# Side-chain substitutions in a minibinder against dihydroneopterin aldolase

The target was dihydroneopterin aldolase from Arenicella, and the starting design was a helical minibinder of 85 residues.

Target sequence: MDLIYLNGLELKCTIGVWDWEQAIQQTLHADVQVGTNTSLPAKTDDLADAVDYHKMTVRLQEVAKAQNYALLETLAEKIADCVLTEFATDYVKIKLDKGAAVKGVRHVGVIIERKSAHR

Starting design: SNNVSPDVYRRLKPVARGVAEALIAGDDDMADEIIASAFKAYPDMIDKVIGVLADIAYEEYKDDPNFHNSREDLRRMMRRVANAL

Predicted structure:
Amino acid sequence: MDLIYLNGLELKCTIGVWDWEQAIQQTLHADVQVGTNTSLPAKTDDLADAVDYHKMTVRLQEVAKAQNYALLETLAEKIADCVLTEFATDYVKIKLDKGAAVKGVRHVGVIIERKSAHR
Amino acid sequence: SNNVSPDVYRRLKPVARGVAEALIAGDDDMADEIIASAFKAYPDMIDKVIGVLADIAYEEYKDDPNFHNSREDLRRMMRRVANAL
């Protein structure tokens, strides 16, 4: 299985369980790995056969803004659902990075991996 | 000095309280993160955000026995965070 990836994708969102977090927009960083077969688009040189990472960037930023979130897990699931349903892939791995949200921890975040039943 | 829209002022109140509570808890990294997050939310008015946050935090917490920051201390701390962005 080949992967297309977005690393360091900036997501502007309202997220967290604290009152101050819900009061302002924050910036998270996402690393997204998307399962694909790169052999076909490599032969056709046609965007229609490939993962459109420009469109994906826009859609994931829209998902991040579409609601206020309390938990990183909830946002990560919404991102995974978007990728699996709108980009015709059976595999996504997502790392969300919230930065220094805990004393003594430089980065806190979540990593999820989701697979579709379709192949 | 604190000339922001009423909506921005209202949104910055919980932020100022968060900074003060983090400082009371001795969680300087959390205080810095809250301050940095506010600057990223309002990148075109950092000086005004400093003024508003420092004023709210000081005025609401100056009588708390566990809060030891002056208004000047808060402004200096927030300027340091702004300069590190």

All structures and outcomes described here came from computation, and no affinity was measured.

The binder initially lay against the target with its first two helices. In helix 1, Arg11 hydrogen-bonded to the backbone of target Ala23, Pro14 rested on target Asp19 and Ala23, and Val15 met target Ile24. Asp27, in the connecting loop, lay against target Lys103. In helix 2, Glu33 touched target Ala100, Ile34 and Ser37 met target Trp20, and Ala41 reached target Ile24.

1. The first mutant combined Arg11→Val, Glu33→Met and Ser37→Trp, at positions touching target Ala23, Ala100 and Trp20, respectively. It would seem from the prediction that these substitutions left affinity lower. The binder shifted, setting Met33 against target residues 101–103 and Trp37 against target Trp20 and Ile24. The hydrogen bond from position 11 disappeared, and helix 1 lost other contacts, perhaps because the bulkier helix 2 had displaced it.

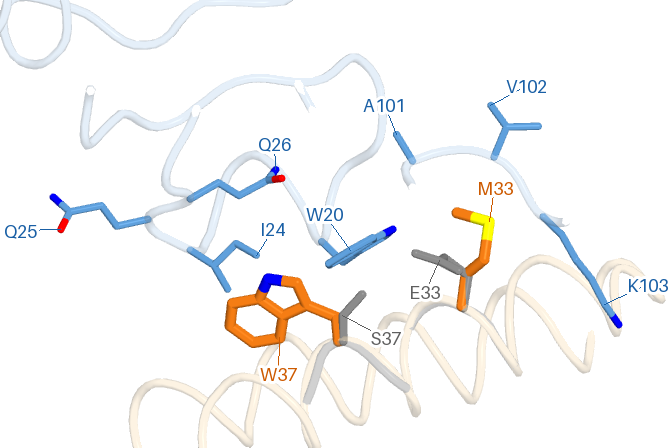
Ser37→Trp and Glu33→Met near target Trp20, Ile24 and Ala101, with the old binder laid onto the new pose (old side chains gray, new ones orange, target residues blue). Throughout, dashed lines are the polar contacts of just the one model drawn; the description keeps to bonds found in a majority of the models.

2. Pro14→Gln, Val15→Leu and Asp27→Lys altered the contacts with target Asp19, Ala23, Ile24 and Lys103. Set against the starting design, this mutant was predicted to be a far weaker binder. No reliable binding arrangement emerged. Charge repulsion from target Lys103 or crowding along helix 1 could have been responsible.

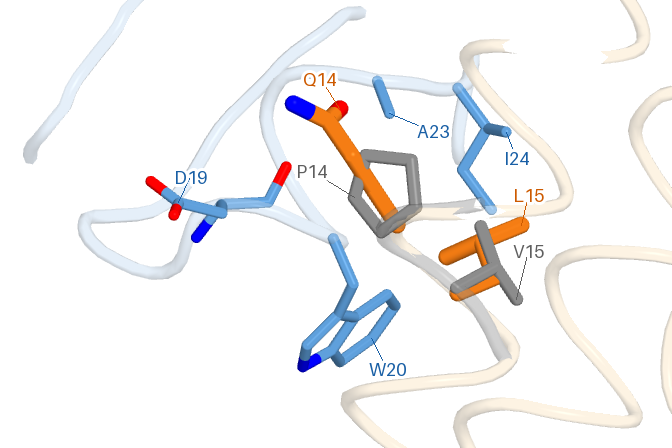
Pro14→Gln and Val15→Leu, laid onto the earlier pose beside target Asp19, Ala23 and Ile24.

3. Val15→Pro was combined with Asp29→Lys and Ala38→Ile. Val15 had rested on target Ile24, Ala38 had grazed it, and Asp29 had no consistent partner. Together, the substitutions strongly disfavored predicted binding. The binder could not be placed with confidence. A second consecutive proline may have distorted helix 1, although the other changes could also have contributed.

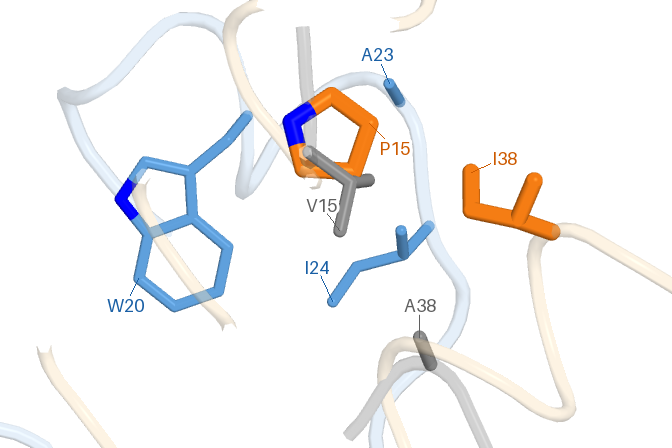
Val15→Pro and Ala38→Ile near target Trp20, Ala23 and Ile24.

4. Val15→Met alone lengthened the side chain facing target Ile24. Computed affinity fell sharply, and again no dependable complex was found. Since both residues are hydrophobic, shape was the likelier problem: this site apparently suited compact valine better than a longer chain.

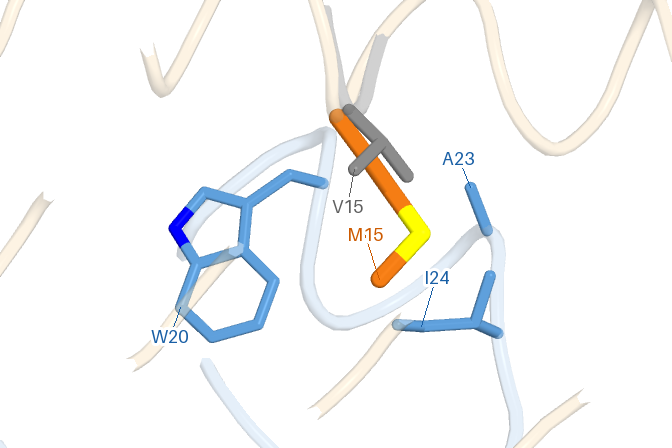
Val15→Met, laid onto the earlier pose beside target Trp20, Ala23 and Ile24.

5. Arg11→Lys, Glu33→His and Tyr42→Trp replaced the hydrogen-bond donor to target Ala23, the neighbor of target Ala100 and a loop residue that brushed target Ile24. The predicted effect on binding was an improvement, and all three were carried forward. His33 lay against target Trp20 and Ala101, while Trp42 covered target Ile24. These rings may have compensated for the lost hydrogen bond and a loosened Val15 contact.

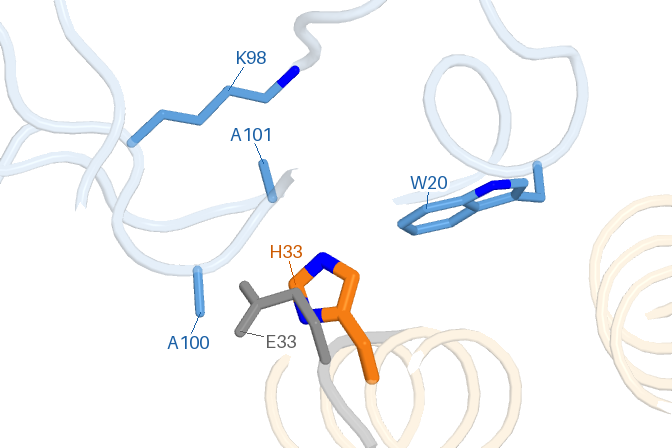
Glu33→His among target Trp20, Lys98, Ala100 and Ala101.

6. Ser37→Gln changed a neighbor of target Trp20, and Asn69→Asp changed a loop residue with no regular target contact. The computed verdict was improved binding, and both were retained. Gln37 kept the Trp20 contact, reached target Gln26 and hydrogen-bonded to the backbone of target Thr27. His33 gained target Ala100 as Ala41 eased away from target Ile24. Glutamine's reach to the strand offered a plausible explanation, though it was not tested separately here.

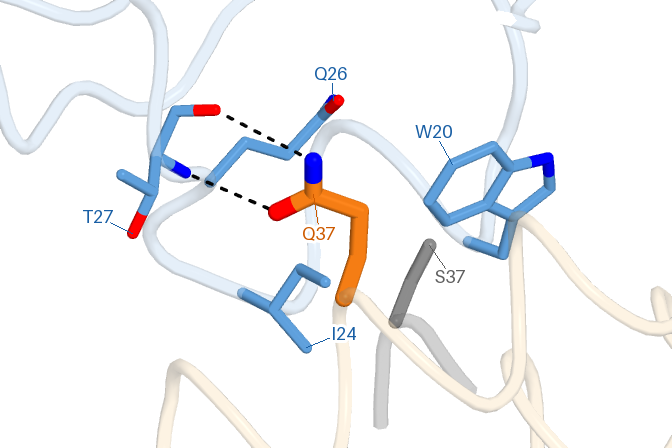
Ser37→Gln beside target Trp20, Gln26 and Thr27.

7. Met30→Ile replaced a helix 2 residue lying on target Ala101 and Val102. Modelled affinity appeared higher, and this mutant became the best design so far. Ile30 preserved both contacts and added target Lys103, which now also formed a salt bridge with binder Asp27. The stiffer, branched side chain probably seated this target loop more snugly.

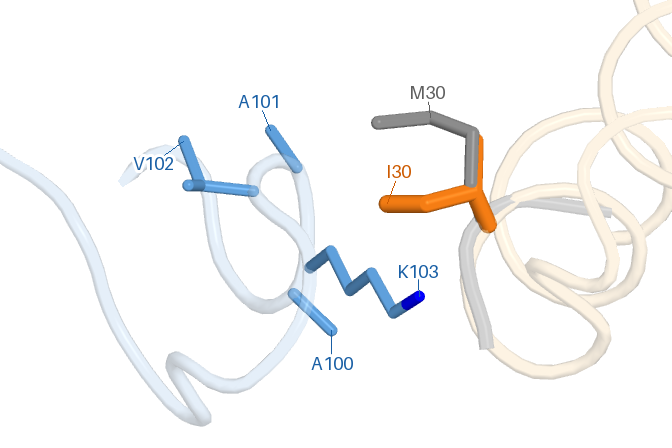
Met30→Ile against target Ala101, Val102 and Lys103.

8. Pro14→Thr, Ile30→Pro and His33→Asn changed the residues facing target Asp19 and Ala23, target residues 101–103, and target Trp20, Ala100 and Ala101, respectively. Compared with the best design so far, the mutant was a weaker binder in the model. Thr14 gained target Trp20, but Pro30 lost target Ala101 and Asn33 kept only target Ala100. Thinner coverage of the target loop may have outweighed the gain.

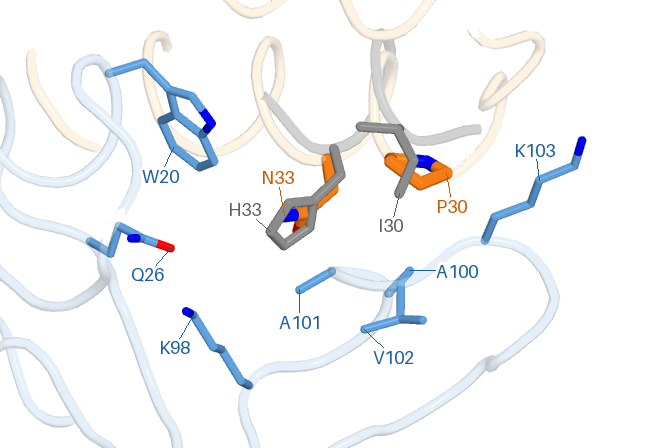
Ile30→Pro and His33→Asn near target Trp20 and residues 100–103.

9. Pro43→Ala, in a loop, and Met77→Ile, in helix 4, involved positions with no lasting target contact. The pair disfavored predicted binding. Neither new residue engaged the target, so the contacts did not explain the result.

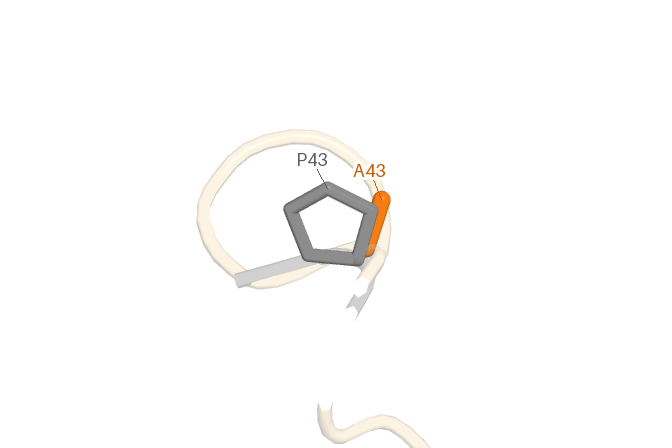
Pro43→Ala, with no target residue close enough to be drawn.

10. Asp27→Leu removed the charge paired with target Lys103, while Ala41→Gln enlarged a residue skimming target Ile24 and Gln25. Predicted affinity dropped steeply. Gln41 lay against both residues and hydrogen-bonded to the Gln25 backbone, but Leu27 could not form a salt bridge. Binder Ile30 also lost target Ala101, and binder Lys40 lost a backbone hydrogen bond with target Lys12. The added contacts apparently could not repay these losses.

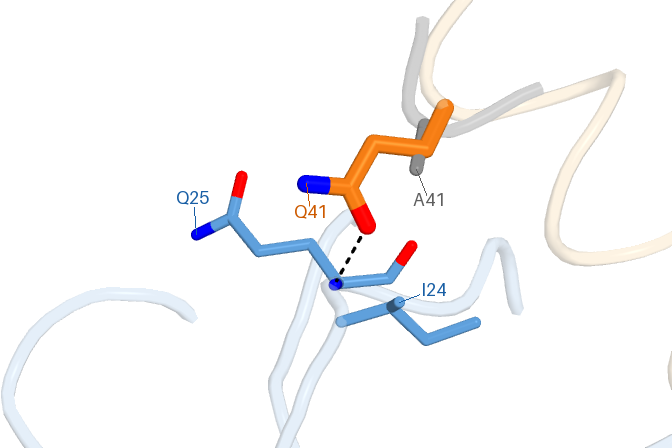
Ala41→Gln beside target Ile24 and Gln25.

11. Lys62→Arg exchanged basic residues in a loop that did not steadily touch the target. Judged against the best design so far, its computed effect on binding was about neutral, and it was not kept. Arg62 likewise found no partner, as might be expected of a conservative change outside the interface.

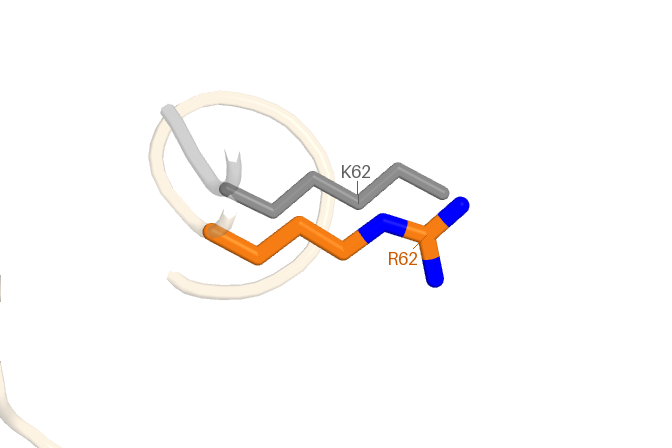
Lys62→Arg, with no target residue near enough to appear.

12. Val15→Leu and Gly18→Phe enlarged two helix 1 residues that lightly touched target Trp20, with Val15 also brushing target Ile24. The prediction was greatly reduced binding. Leu15 pressed on both, and Phe18 met target Trp18 and Trp20, yet binder Pro14 lost target Ala23 and binder Ile30 lost target Ala101. The extra bulk may have wedged the surfaces apart, consistent with the earlier enlargements at position 15.

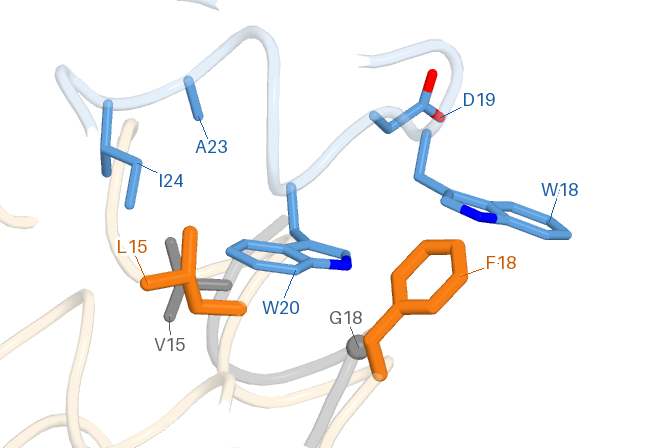
Val15→Leu and Gly18→Phe near target Trp18, Trp20 and Ile24.

13. Pro14→Asn, Gln37→Tyr and Lys40→Asn replaced a neighbor of target Asp19 and Ala23 and the hydrogen-bond partners of target Thr27 and Lys12. These substitutions seemed to leave computed affinity much lower. Tyr37 lay on target Ile24 and Gln26, Asn40 disengaged, and Asn14 kept only target Asp19. Ile30 and His33 also lost contacts. A new backbone hydrogen bond from binder Gly26 to target Lys103 apparently did not offset the loss of both strand anchors.

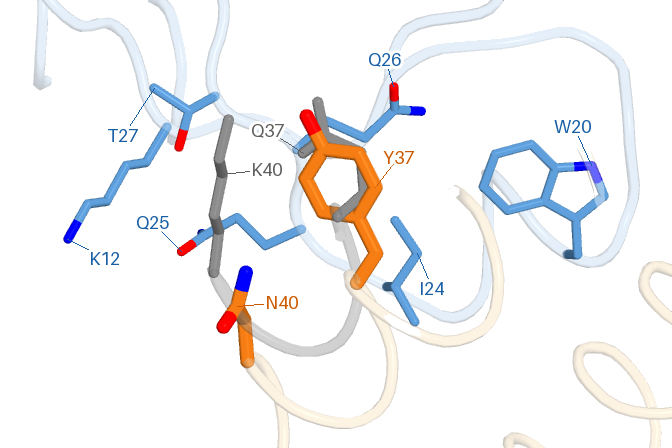
Gln37→Tyr and Lys40→Asn near target Lys12, Ile24, Gln26 and Thr27.

14. Gln37→Met alone removed the amide bonded to the backbone of target Thr27, while roughly preserving side-chain length. Against the best design so far, this mutant was predicted to bind far more weakly. Met37 touched target Trp20, Ile24 and Gln26 but made no hydrogen bond. Lys40 lost its bond with target Lys12, and Ile30 and His33 each lost a contact with the target loop. Glutamine's amide therefore seemed to hold helix 2 in register.

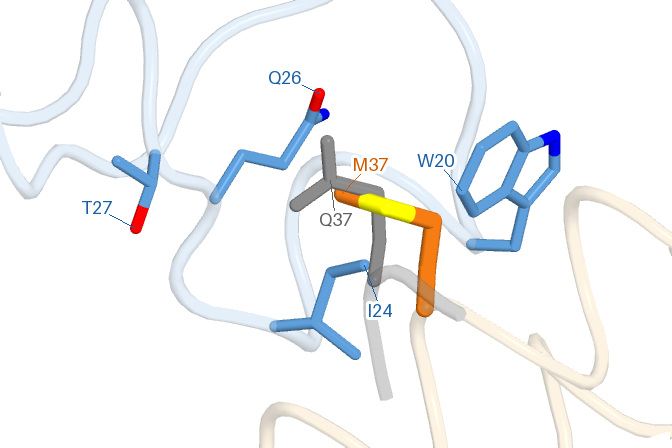
Gln37→Met among target Trp20, Ile24, Gln26 and Thr27.

15. Met77→Ile was tried alone, at a helix 4 position outside the interface. It had an essentially neutral influence on predicted binding and was not retained. Ile77 made no steady target contact. This pointed to Pro43→Ala as the likelier liability in mutant 9, perhaps because proline steadied the loop bearing Trp42.

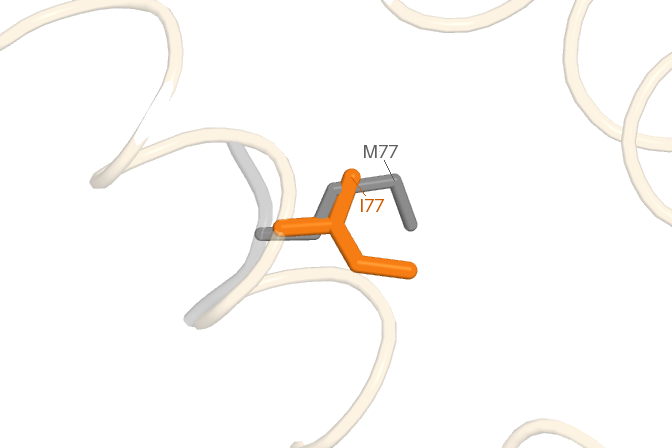
Met77→Ile, with no target residue within drawing distance.

16. His33→Val, Ile34→Tyr and Gln37→Lys replaced three neighbors of target Trp20, two of which also reached the target's loop or strand. Computed affinity went down markedly, and no trustworthy placement was obtained. Loss of the histidine ring, crowding by tyrosine and removal of the amide were all plausible causes.

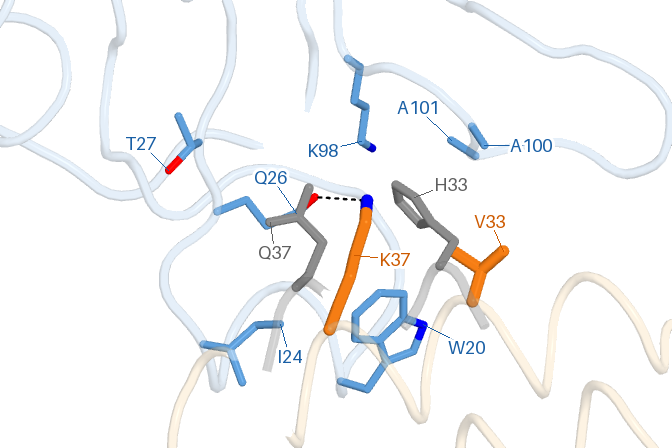
Gln37→Lys and His33→Val near target Trp20, Thr27, Ala100 and Ala101.

The best design overall was mutant 7, carrying Arg11→Lys, Met30→Ile, Glu33→His, Ser37→Gln, Tyr42→Trp and Asn69→Asp. It was predicted to bind far better than the starting design, with a confidently modelled interface.

Final design: SNNVSPDVYRKLKPVARGVAEALIAGDDDIADHIIAQAFKAWPDMIDKVIGVLADIAYEEYKDDPNFHDSREDLRRMMRRVANAL

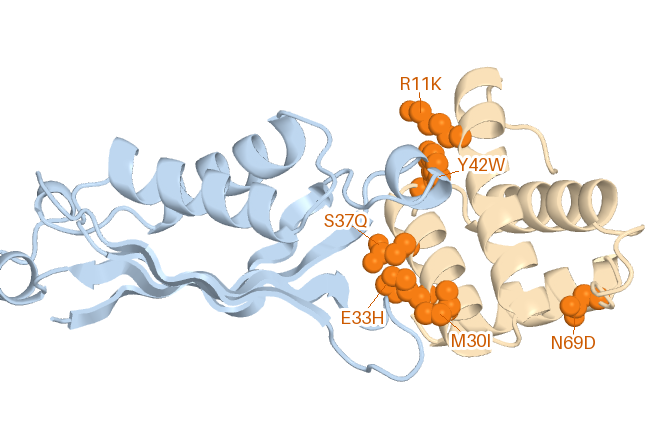
The whole final complex, with the target pale blue, the binder pale orange and side chains that differ from the start as orange spheres.

For this target, the predictions favored close hydrophobic contact secured by a few polar anchors. At the target's helical patch, binder Pro14 rested on Asp19 and Ala23, Ile34 covered Trp20, and Trp42 covered Ile24. Along the target's strands, the favored arrangement had a glutamine at binder position 37 bonded to the Thr27 backbone, with binder Lys40 lying on Thr27 and making a backbone hydrogen bond with Lys12. The target loop at 100–103 was best served by a branched hydrophobic residue at binder position 30, a histidine at 33 that also reached Trp20, and an acid at 27 facing Lys103. Single substitutions supported Val15, Ile30 and Gln37 most directly, while the other preferences rested on combined changes or contacts alone.

The predictions argued against extra bulk at binder positions 15 and 18, hydrophobic or basic replacements for Gln37, removal of the charge at 27 and, more tentatively, loss of Pro43. New contacts were generally a poor exchange when they came at the expense of the existing anchors.